Mutating a minibinder against Cu-Zn superoxide dismutase

The target was superoxide dismutase [Cu-Zn] from Mesangiospermae.

Target sequence: MECGSKATLKAVALITGDTNVRGFIHFTQIPNGITHVQGKITGLSPGLHGFHIHALGDTTNGCNSTGPHFNPLKKDHGAPSDGERHAGDLGVAEVSIKDWQIPLSGQHSILGRAVVVHADPDDLGKGGHELSKTTGNAGARVGCGIIGLQSSV

Starting binder sequence: ERERRYREGDIEYIERDRRDKYGNRYRETLLYNRKTGIRSMILRWYDDDGNPLPYYMIRAYPESELNQ

Here is the predicted structure of the unmutated complex.
């Protein structure tokens, strides 16, 4: 019999939004190991987009109810100021990230929270950062998905 | 010196460490999936102690550029 705490954990978020934004984000972690985040998001405008875990898996008001950024270490940073927009074109991003701070178990587990992709990084600048850090709509949330546990074998 | 190139599976990576205009450290990672032709750029910020923060920017590329 395997100890469940030592099995590989898998989670998934289905990204949907108010526009053409669609995607899947998969999370894989050996407990106490690094989390692998892999997926593809389509329907984004070309250019830079914020990509964050948000505290709440609450999509009762679309992506706007997902709460603030999940920031378990309570650290802040500035955002880049160079946003790009290409109206009319649709773009694709591949996601492949390894991250120690988004575990699938324990006190800081991301299960039941949300992955959120934002329209534009410019709203994360210092002039608008207070609304972006709490519950504001400073950066439009163009796609989101609740992080749910997958079975593992 | 700060550029690192590697491949894992079908994805090629080029990583560079940079500072934004406010002096904050971030890592720029270019990704290229050889199997699908999809490109991405991922930016990730670090705190003053060198720990990565859970904030990312991803760059989407036009679908018209996928037919390489």
């Amino acid at each position: 019999m395997e100890c469940g705490s030592k099995a590989t954990l898998k989670a998934v978020a289905l990204i949907t939004g108010d526009t053409n934004v669609r995607g899947f984000i998969h999370f894989t972690q050996i407990p106490n190991g690094i989390t692998h985040v892999q997926g593809k998001i389509t329907g984004l405008s070309p250019g830079l987009h914020g990509f964050h875990i948000h505290a709440l898996g609450d999509t009762t008001n679309g992506c706007n109810s997902t709460g603030p950024h999940f920031n378990p270490l309570k650290k802040d940073h500035g955002a880049p100021s160079d946003g790009e927009r290409h109206a009319g074109d649709l773009g694709v991003a591949e996601v492949s990230i390894k991250d120690w701070q988004i575990p699938l178990s324990g006190q800081h587990s991301i299960l039941g929270r949300a992955v959120v992709v934002h329209a534009d990084p410019d709203d994360l600048g210092k002039g608008g950062h207070e609304l972006s850090k709490t519950t504001g709509n400073a950066g439009a949330r163009v796609g989101c998905g609740i992080i749910g546990l997958q079975s593992s074998v | 010196e700060r550029e690192r190139r590697y491949r894992e599976g079908d994805i090629e990576y080029i990583e560079r460490d940079r500072r934004d205009k406010y002096g904050n450290r971030y890592r720029e990672t270019l990704l290229y999936n050889r199997k699908t032709g999809i490109r991405s750029m991922i930016l990730r910020w670090y705190d003053d102690d060198g720990n990565p923060l859970p904030y990312y920017m991803i760059r989407a590329y036009p679908e018209s550029e996928l037919n390489q």

All structures and binding effects described here were predicted by computation, not measured in a laboratory.

The first design carried p.Asn24Tyr, at a binder strand residue that grazed the target's His77 and Gly78. The variant was predicted to engage the target about as strongly as the starting binder. The ring settled against both residues without evident benefit, so the starting binder remained the incumbent, the best design so far and the parent of each new one until displaced.

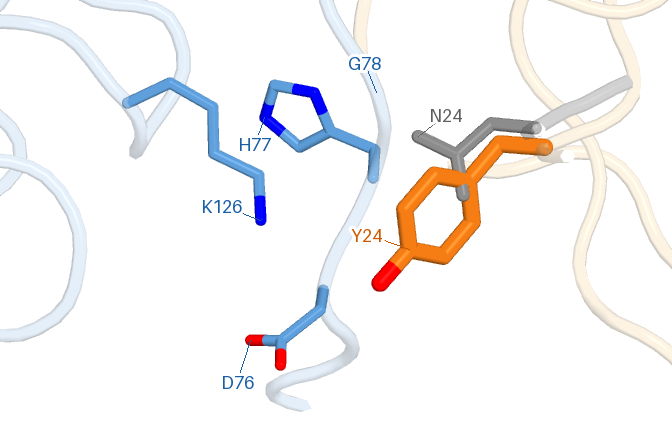
Binder mutation p.Asn24Tyr, with the old side chain gray, the new one orange, and target residues including His77 and Gly78 blue. These views use one predicted model apiece and draw its polar contacts as dashes; only those that persist from model to model count as bonds in the text.

In p.Asn24Gln + p.Tyr55Leu + p.Arg59Ser + p.Ala60Ile, binder Tyr55 had hydrogen-bonded to target Asn71, Arg59 had paired with target Glu84, and Ala60 had nestled against target Leu44 and Gly91. This form performed worse than the incumbent in the prediction. The binder shifted, losing backbone hydrogen bonds to target Gly47, Leu90 and Val92. Branched isoleucine may have fitted poorly at position 60, though its effect was not isolated.

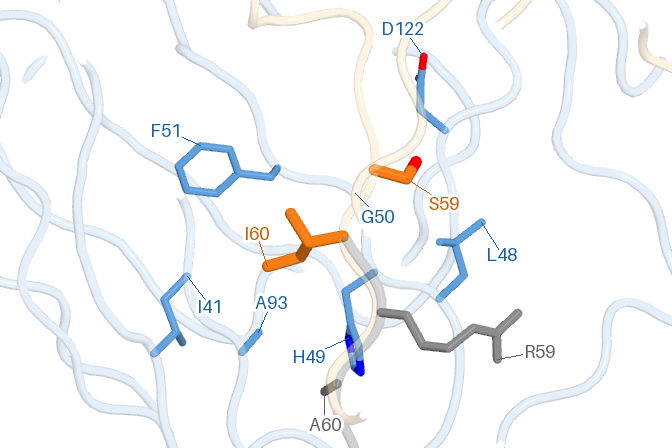
Mutations p.Ala60Ile + p.Arg59Ser near target Leu48, His49 and Ala93, with the old binder superimposed on the new pose.

Next came p.Asn24Tyr + p.Asn33Glu + p.Leu43Trp + p.Pro62Thr. Binder Asn33 had hydrogen-bonded to target Glu94, Leu43 had touched target Leu48 and Pro80, and Pro62 had met target Pro46. The combination appeared to impair modelled binding. Glu33 held no lasting contact, perhaps because like charges repel, and Trp43 retained only target Leu48.

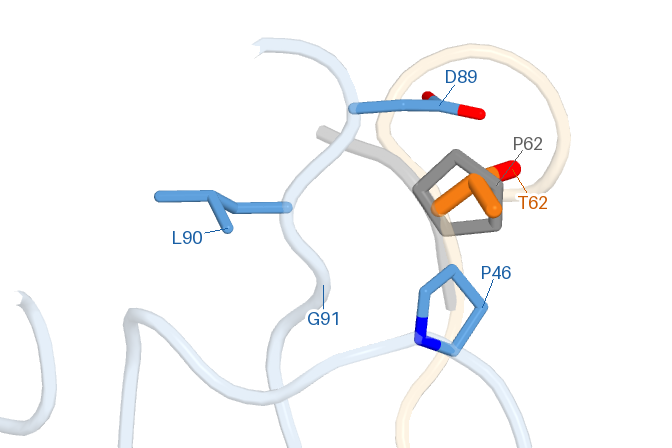
Mutation p.Pro62Thr beside target Pro46, Asp89 and Leu90.

Mutation p.Arg59Ala shortened a strand residue that lay against target Gly47 and Leu48 and formed a salt bridge with target Glu84. It seemed to leave predicted affinity intact. Alanine made only glancing contacts, suggesting that the bridge contributed little, as is common when water competes for charged groups.

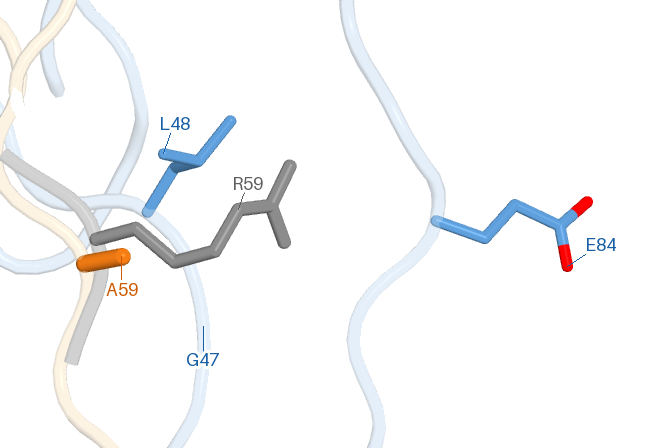
Mutation p.Arg59Ala with target Gly47, Leu48 and Glu84.

The design p.Lys21Gly + p.Pro54Ala + p.Tyr55Met + p.Pro62Ser altered binder loops. Lys21 had lacked a stable partner, Pro54 had skimmed target Phe70 and Pro72, and Tyr55 had contacted target His52, His69 and Asn71. The variant was computed to bind about as strongly as the incumbent. Met55 reached target His52, Leu73 and His77, possibly offsetting the loss of binder Glu63's backbone bond to target Leu90.

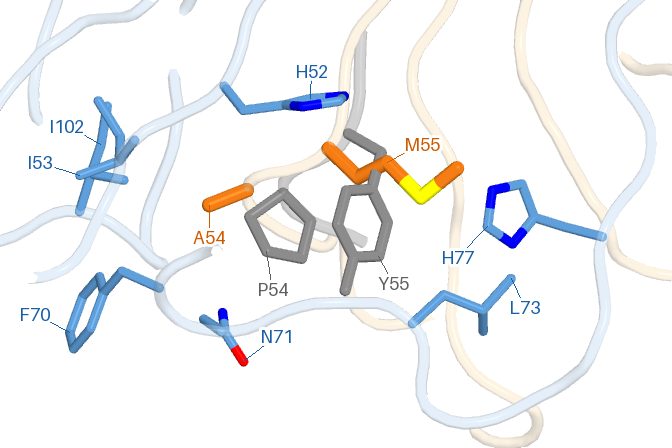
Mutations p.Tyr55Met + p.Pro54Ala among target His52, Phe70, Asn71 and Leu73.

In p.Tyr22Trp + p.Ser40His + p.Pro54Thr + p.Ile58Lys, binder Tyr22 had touched target Lys126, Ser40 had bonded to the backbone of target Glu94, and Ile58 had rested on target Phe51. This form was predicted to perform far worse than the incumbent. No reliable binding arrangement emerged, so contacts could not explain the result. Placing a charge at nonpolar position 58 was one plausible cause.

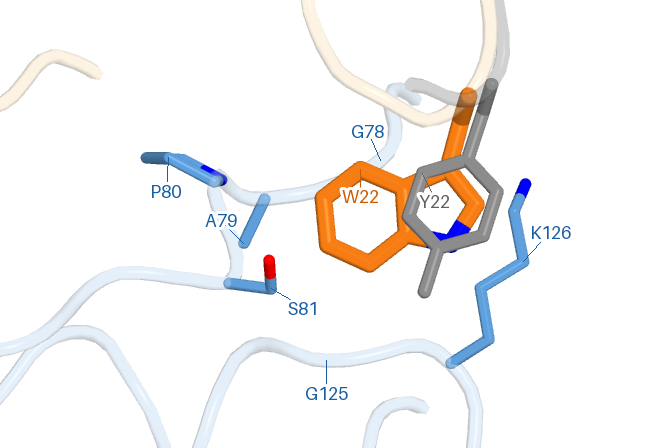
Mutation p.Tyr22Trp near target Ala79, Pro80 and Lys126, with the variant superimposed on the earlier pose.

The set p.Asp20His + p.Leu43Met + p.Trp45Asn + p.Ile58Ser changed binder strands, where Asp20 had brushed target Gly78 and Trp45 had covered target His77 and Pro80. It appeared to impair predicted binding severely. The binder could not be placed with confidence. Exchanging two large hydrophobic side chains for small polar ones may have removed essential packing.

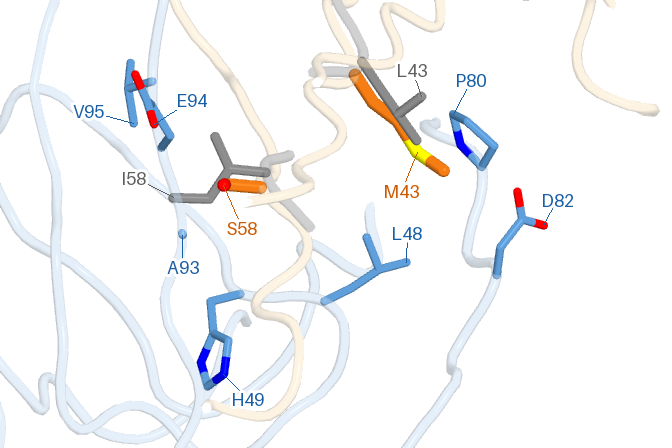
Mutations p.Ile58Ser + p.Leu43Met with target Leu48, His49, Pro80 and Val95.

Mutation p.Ile42Val trimmed a strand residue lying against target Ser96 and Ile97. Computed affinity seemed essentially unchanged. Valine kept the Ile97 contact, while several contacts with target Ser96 disappeared, including binder Tyr13's hydrogen bond. Those interactions were probably dispensable.

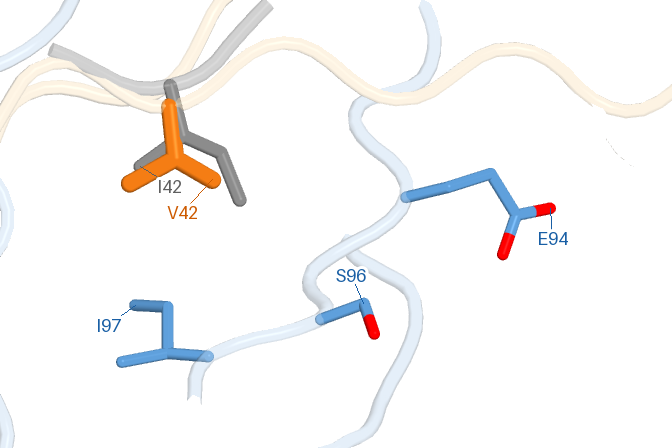
Mutation p.Ile42Val beside target Ser96 and Ile97.

With p.Trp45Phe, a smaller ring replaced the indole over target His77 and Pro80. The variant was expected to engage the target about as strongly as the incumbent. Phenylalanine met target Gly78, Ala79, Pro80 and Leu124, suggesting that either aromatic residue could cover this loop.

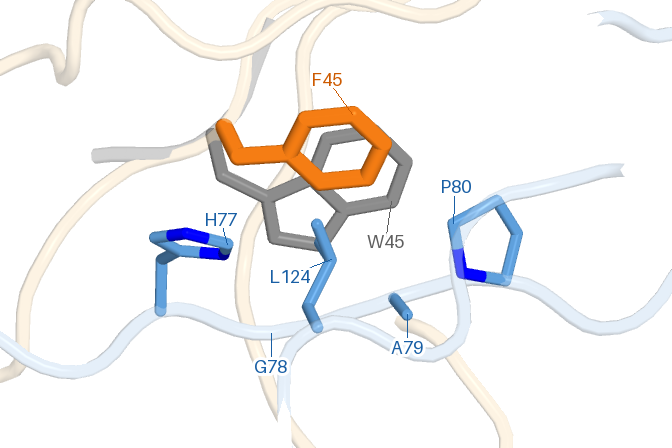
Mutation p.Trp45Phe with target His77 through Pro80 and Leu124.

In p.Glu8Gln + p.Tyr22Glu + p.Arg59Val + p.Leu66Phe, the original binder residues had paired with target Lys98, touched target Lys126, paired with target Glu84 and touched target Val92, respectively. Predicted performance fell below the incumbent's. Phe66 preserved its contact, but both salt bridges vanished and Glu22 only skimmed the surface. Since Arg59 had proved expendable, positions 8 and 22 were likelier causes.

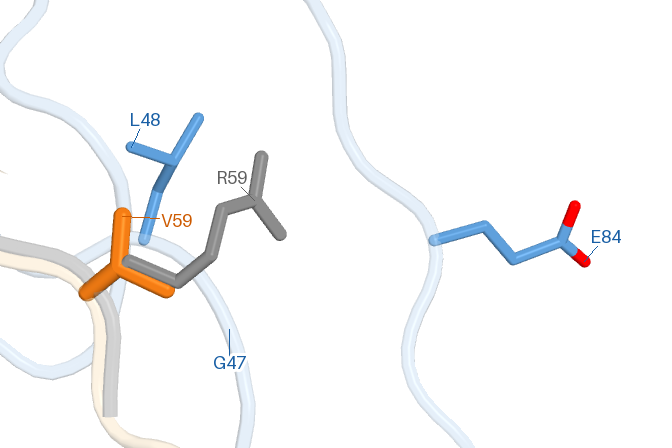
Mutation p.Arg59Val with target Gly47, Leu48 and Glu84.

The design p.Lys21Leu + p.Tyr22Asp + p.Met57Leu + p.Pro62Val included binder strand residue Met57, which had contacted target Pro80 and Pro121. The set appeared to weaken modelled binding. Leu57 exchanged target Pro80 for Leu48, Asp22 lost target Lys126, and binder Glu63 packed less extensively. Several small losses may have added up.

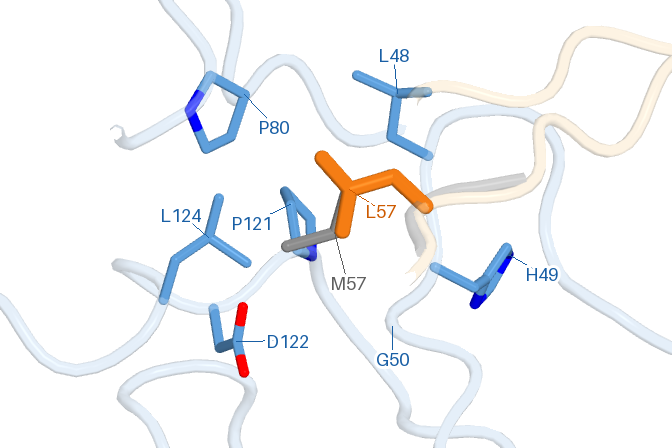
Mutation p.Met57Leu among target Leu48, Pro80 and Pro121.

In p.Glu8Arg + p.Tyr22Gln + p.Arg44Ser + p.Ala60Arg, binder Glu8 and Arg44 had formed salt bridges with target Lys98 and Asp99, respectively. The mutations seemed to diminish predicted affinity greatly. Arg60 gained contacts with target Ser45 and Pro46, but both bridges were lost, as were backbone pairings with target Leu90 and Val92. Lost charge complementarity and crowding at position 60 could both have contributed.

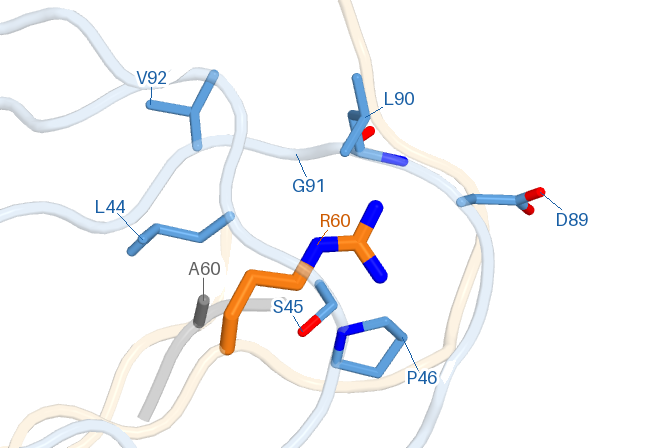
Mutation p.Ala60Arg near target Leu44, Pro46, Leu90 and Gly91.

Mutation p.Tyr55Val removed the loop ring that contacted target His52, His69 and Asn71. The variant engaged the target about as strongly as the incumbent in the model. Valine touched target His52 and Leu73, implying that neither the ring nor its hydrogen bond was required.

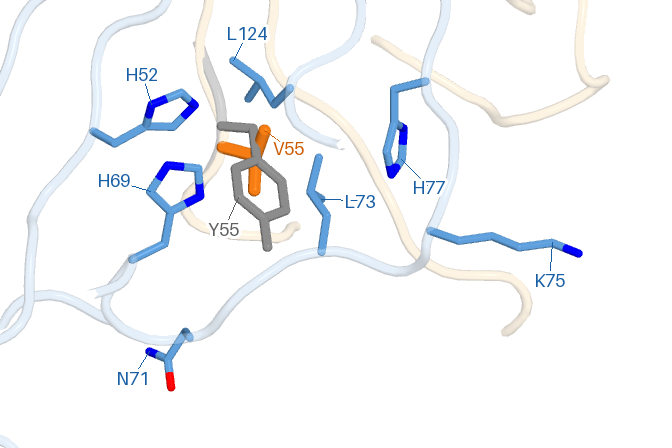
Mutation p.Tyr55Val among target His52, His69, Asn71 and Leu73.

Mutation p.Ile58Asn altered the strand residue whose backbone paired with target His49 and whose side chain met target Phe51. This form was predicted to perform worse than the incumbent. The backbone bond survived, but the packing did not. A polar amide probably suited the aromatic neighbor poorly, consistent with the earlier combinations containing lysine or serine here.

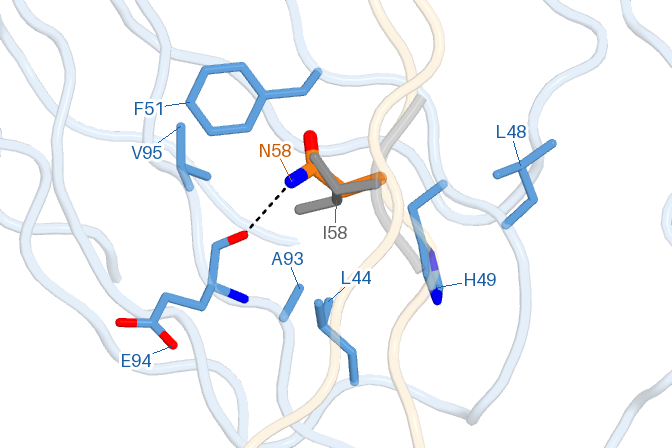
Mutation p.Ile58Asn beside target His49, Phe51 and Val95.

Mutation p.Pro54Leu replaced a loop residue that only brushed target His52, Phe70, Pro72 and Gln101. It appeared to improve predicted binding, and this design became the incumbent. Leucine packed against target Phe70, Pro72, Gln101 and Ile102. Its longer side chain probably filled a largely hydrophobic patch that proline and alanine had scarcely reached.

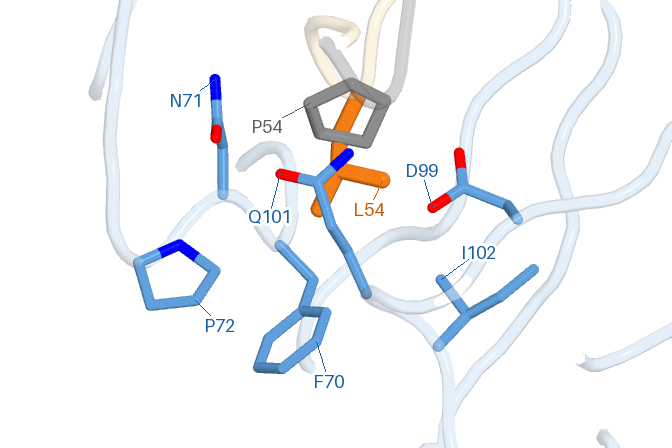
Mutation p.Pro54Leu with target Phe70, Pro72, Gln101 and Ile102.

On that background came p.Leu43Lys + p.Asp47Gln + p.Leu53Asn + p.Glu63Lys. Binder Leu43 had touched target Leu48, Asp47 and Leu53 had met target Lys75, and Glu63 had bonded to target Leu90 through its backbone. The set seemed to diminish computed affinity. That bond persisted, but Lys43 and Asn53 made only faint contact, and binder Leu54 lost target Phe70. Replacing two leucines with polar residues plausibly loosened the packing.

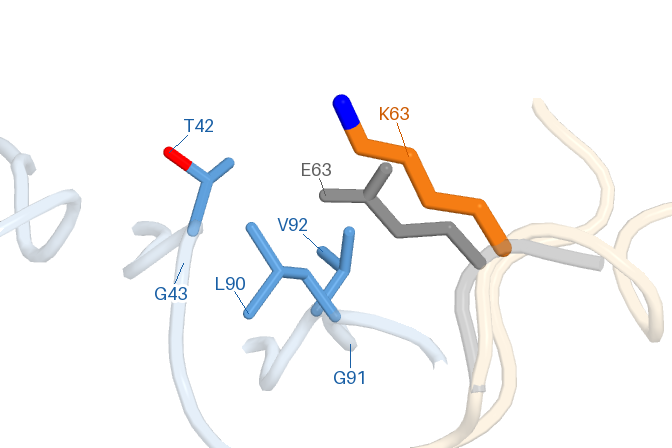
Mutation p.Glu63Lys near target Leu90, Gly91 and Val92.

The Leu54 incumbent also received p.Ile11Thr + p.Tyr55Gly + p.Tyr56Trp + p.Ala60Pro. Binder Ile11 had grazed target Glu94, and Tyr55 had bonded to target Asn71. Tyr56 had lain on target Phe51 and Ile97 and hydrogen-bonded to Asp99, while Ala60 had paired with the backbone of target Gly47. The variant was predicted to engage the target more strongly than the incumbent, and replaced it. Trp56 kept the backbone bond to target Phe51 and packed against Phe51, Ile97 and Asp99. Pro60, lacking an amide hydrogen, lost its backbone bond but added target His49 and Val92 to its contacts. Thr11 and Gly55 touched little. Fuller packing at positions 56 and 60 was a likely explanation, although no mutation was tested alone.

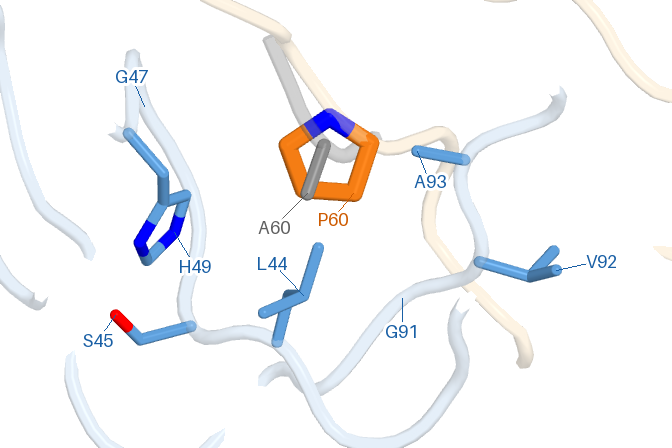
Mutation p.Ala60Pro among target Leu44, His49, Gly91 and Val92.

The best design overall therefore carried p.Ile11Thr + p.Pro54Leu + p.Tyr55Gly + p.Tyr56Trp + p.Ala60Pro, and its predicted binding was far better than the starting binder's.

Final binder sequence: ERERRYREGDTEYIERDRRDKYGNRYRETLLYNRKTGIRSMILRWYDDDGNPLLGWMIRPYPESELNQ

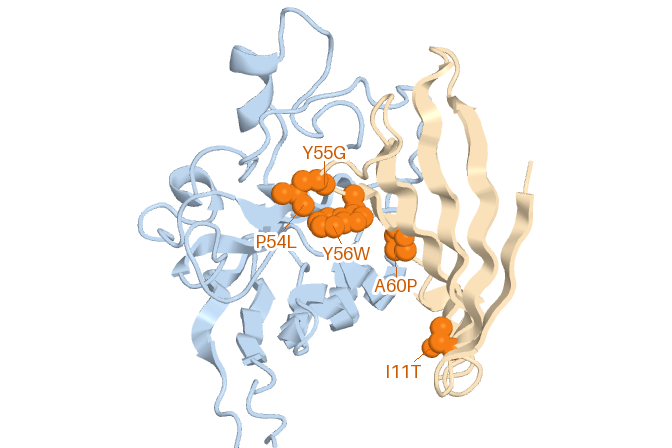
The final complex, with the target pale blue, the binder pale orange, and side chains that differ from the start as orange spheres.

The predictions favored a binder strand that paired, through positions 56 and 58, with the backbone of target Phe51 and His49, surrounded by hydrophobic packing. The clearest preferences were for leucine at binder position 54, against target Phe70, and nonpolar isoleucine at 58, against target Phe51. Tryptophan at 56 and compact proline at 60 were supported only in combination. Position 45 accepted either aromatic residue tested, and 42, 55 and 59 tolerated smaller side chains.

Less directly, the predictions favored keeping binder Glu8 and Arg44 opposite target Lys98 and Asp99, along with the packing of binder Leu43, Leu53 and Met57. They argued against polar residues at position 58 and, on evidence from combinations alone, against bulky residues at 60 or replacing binder Tyr22.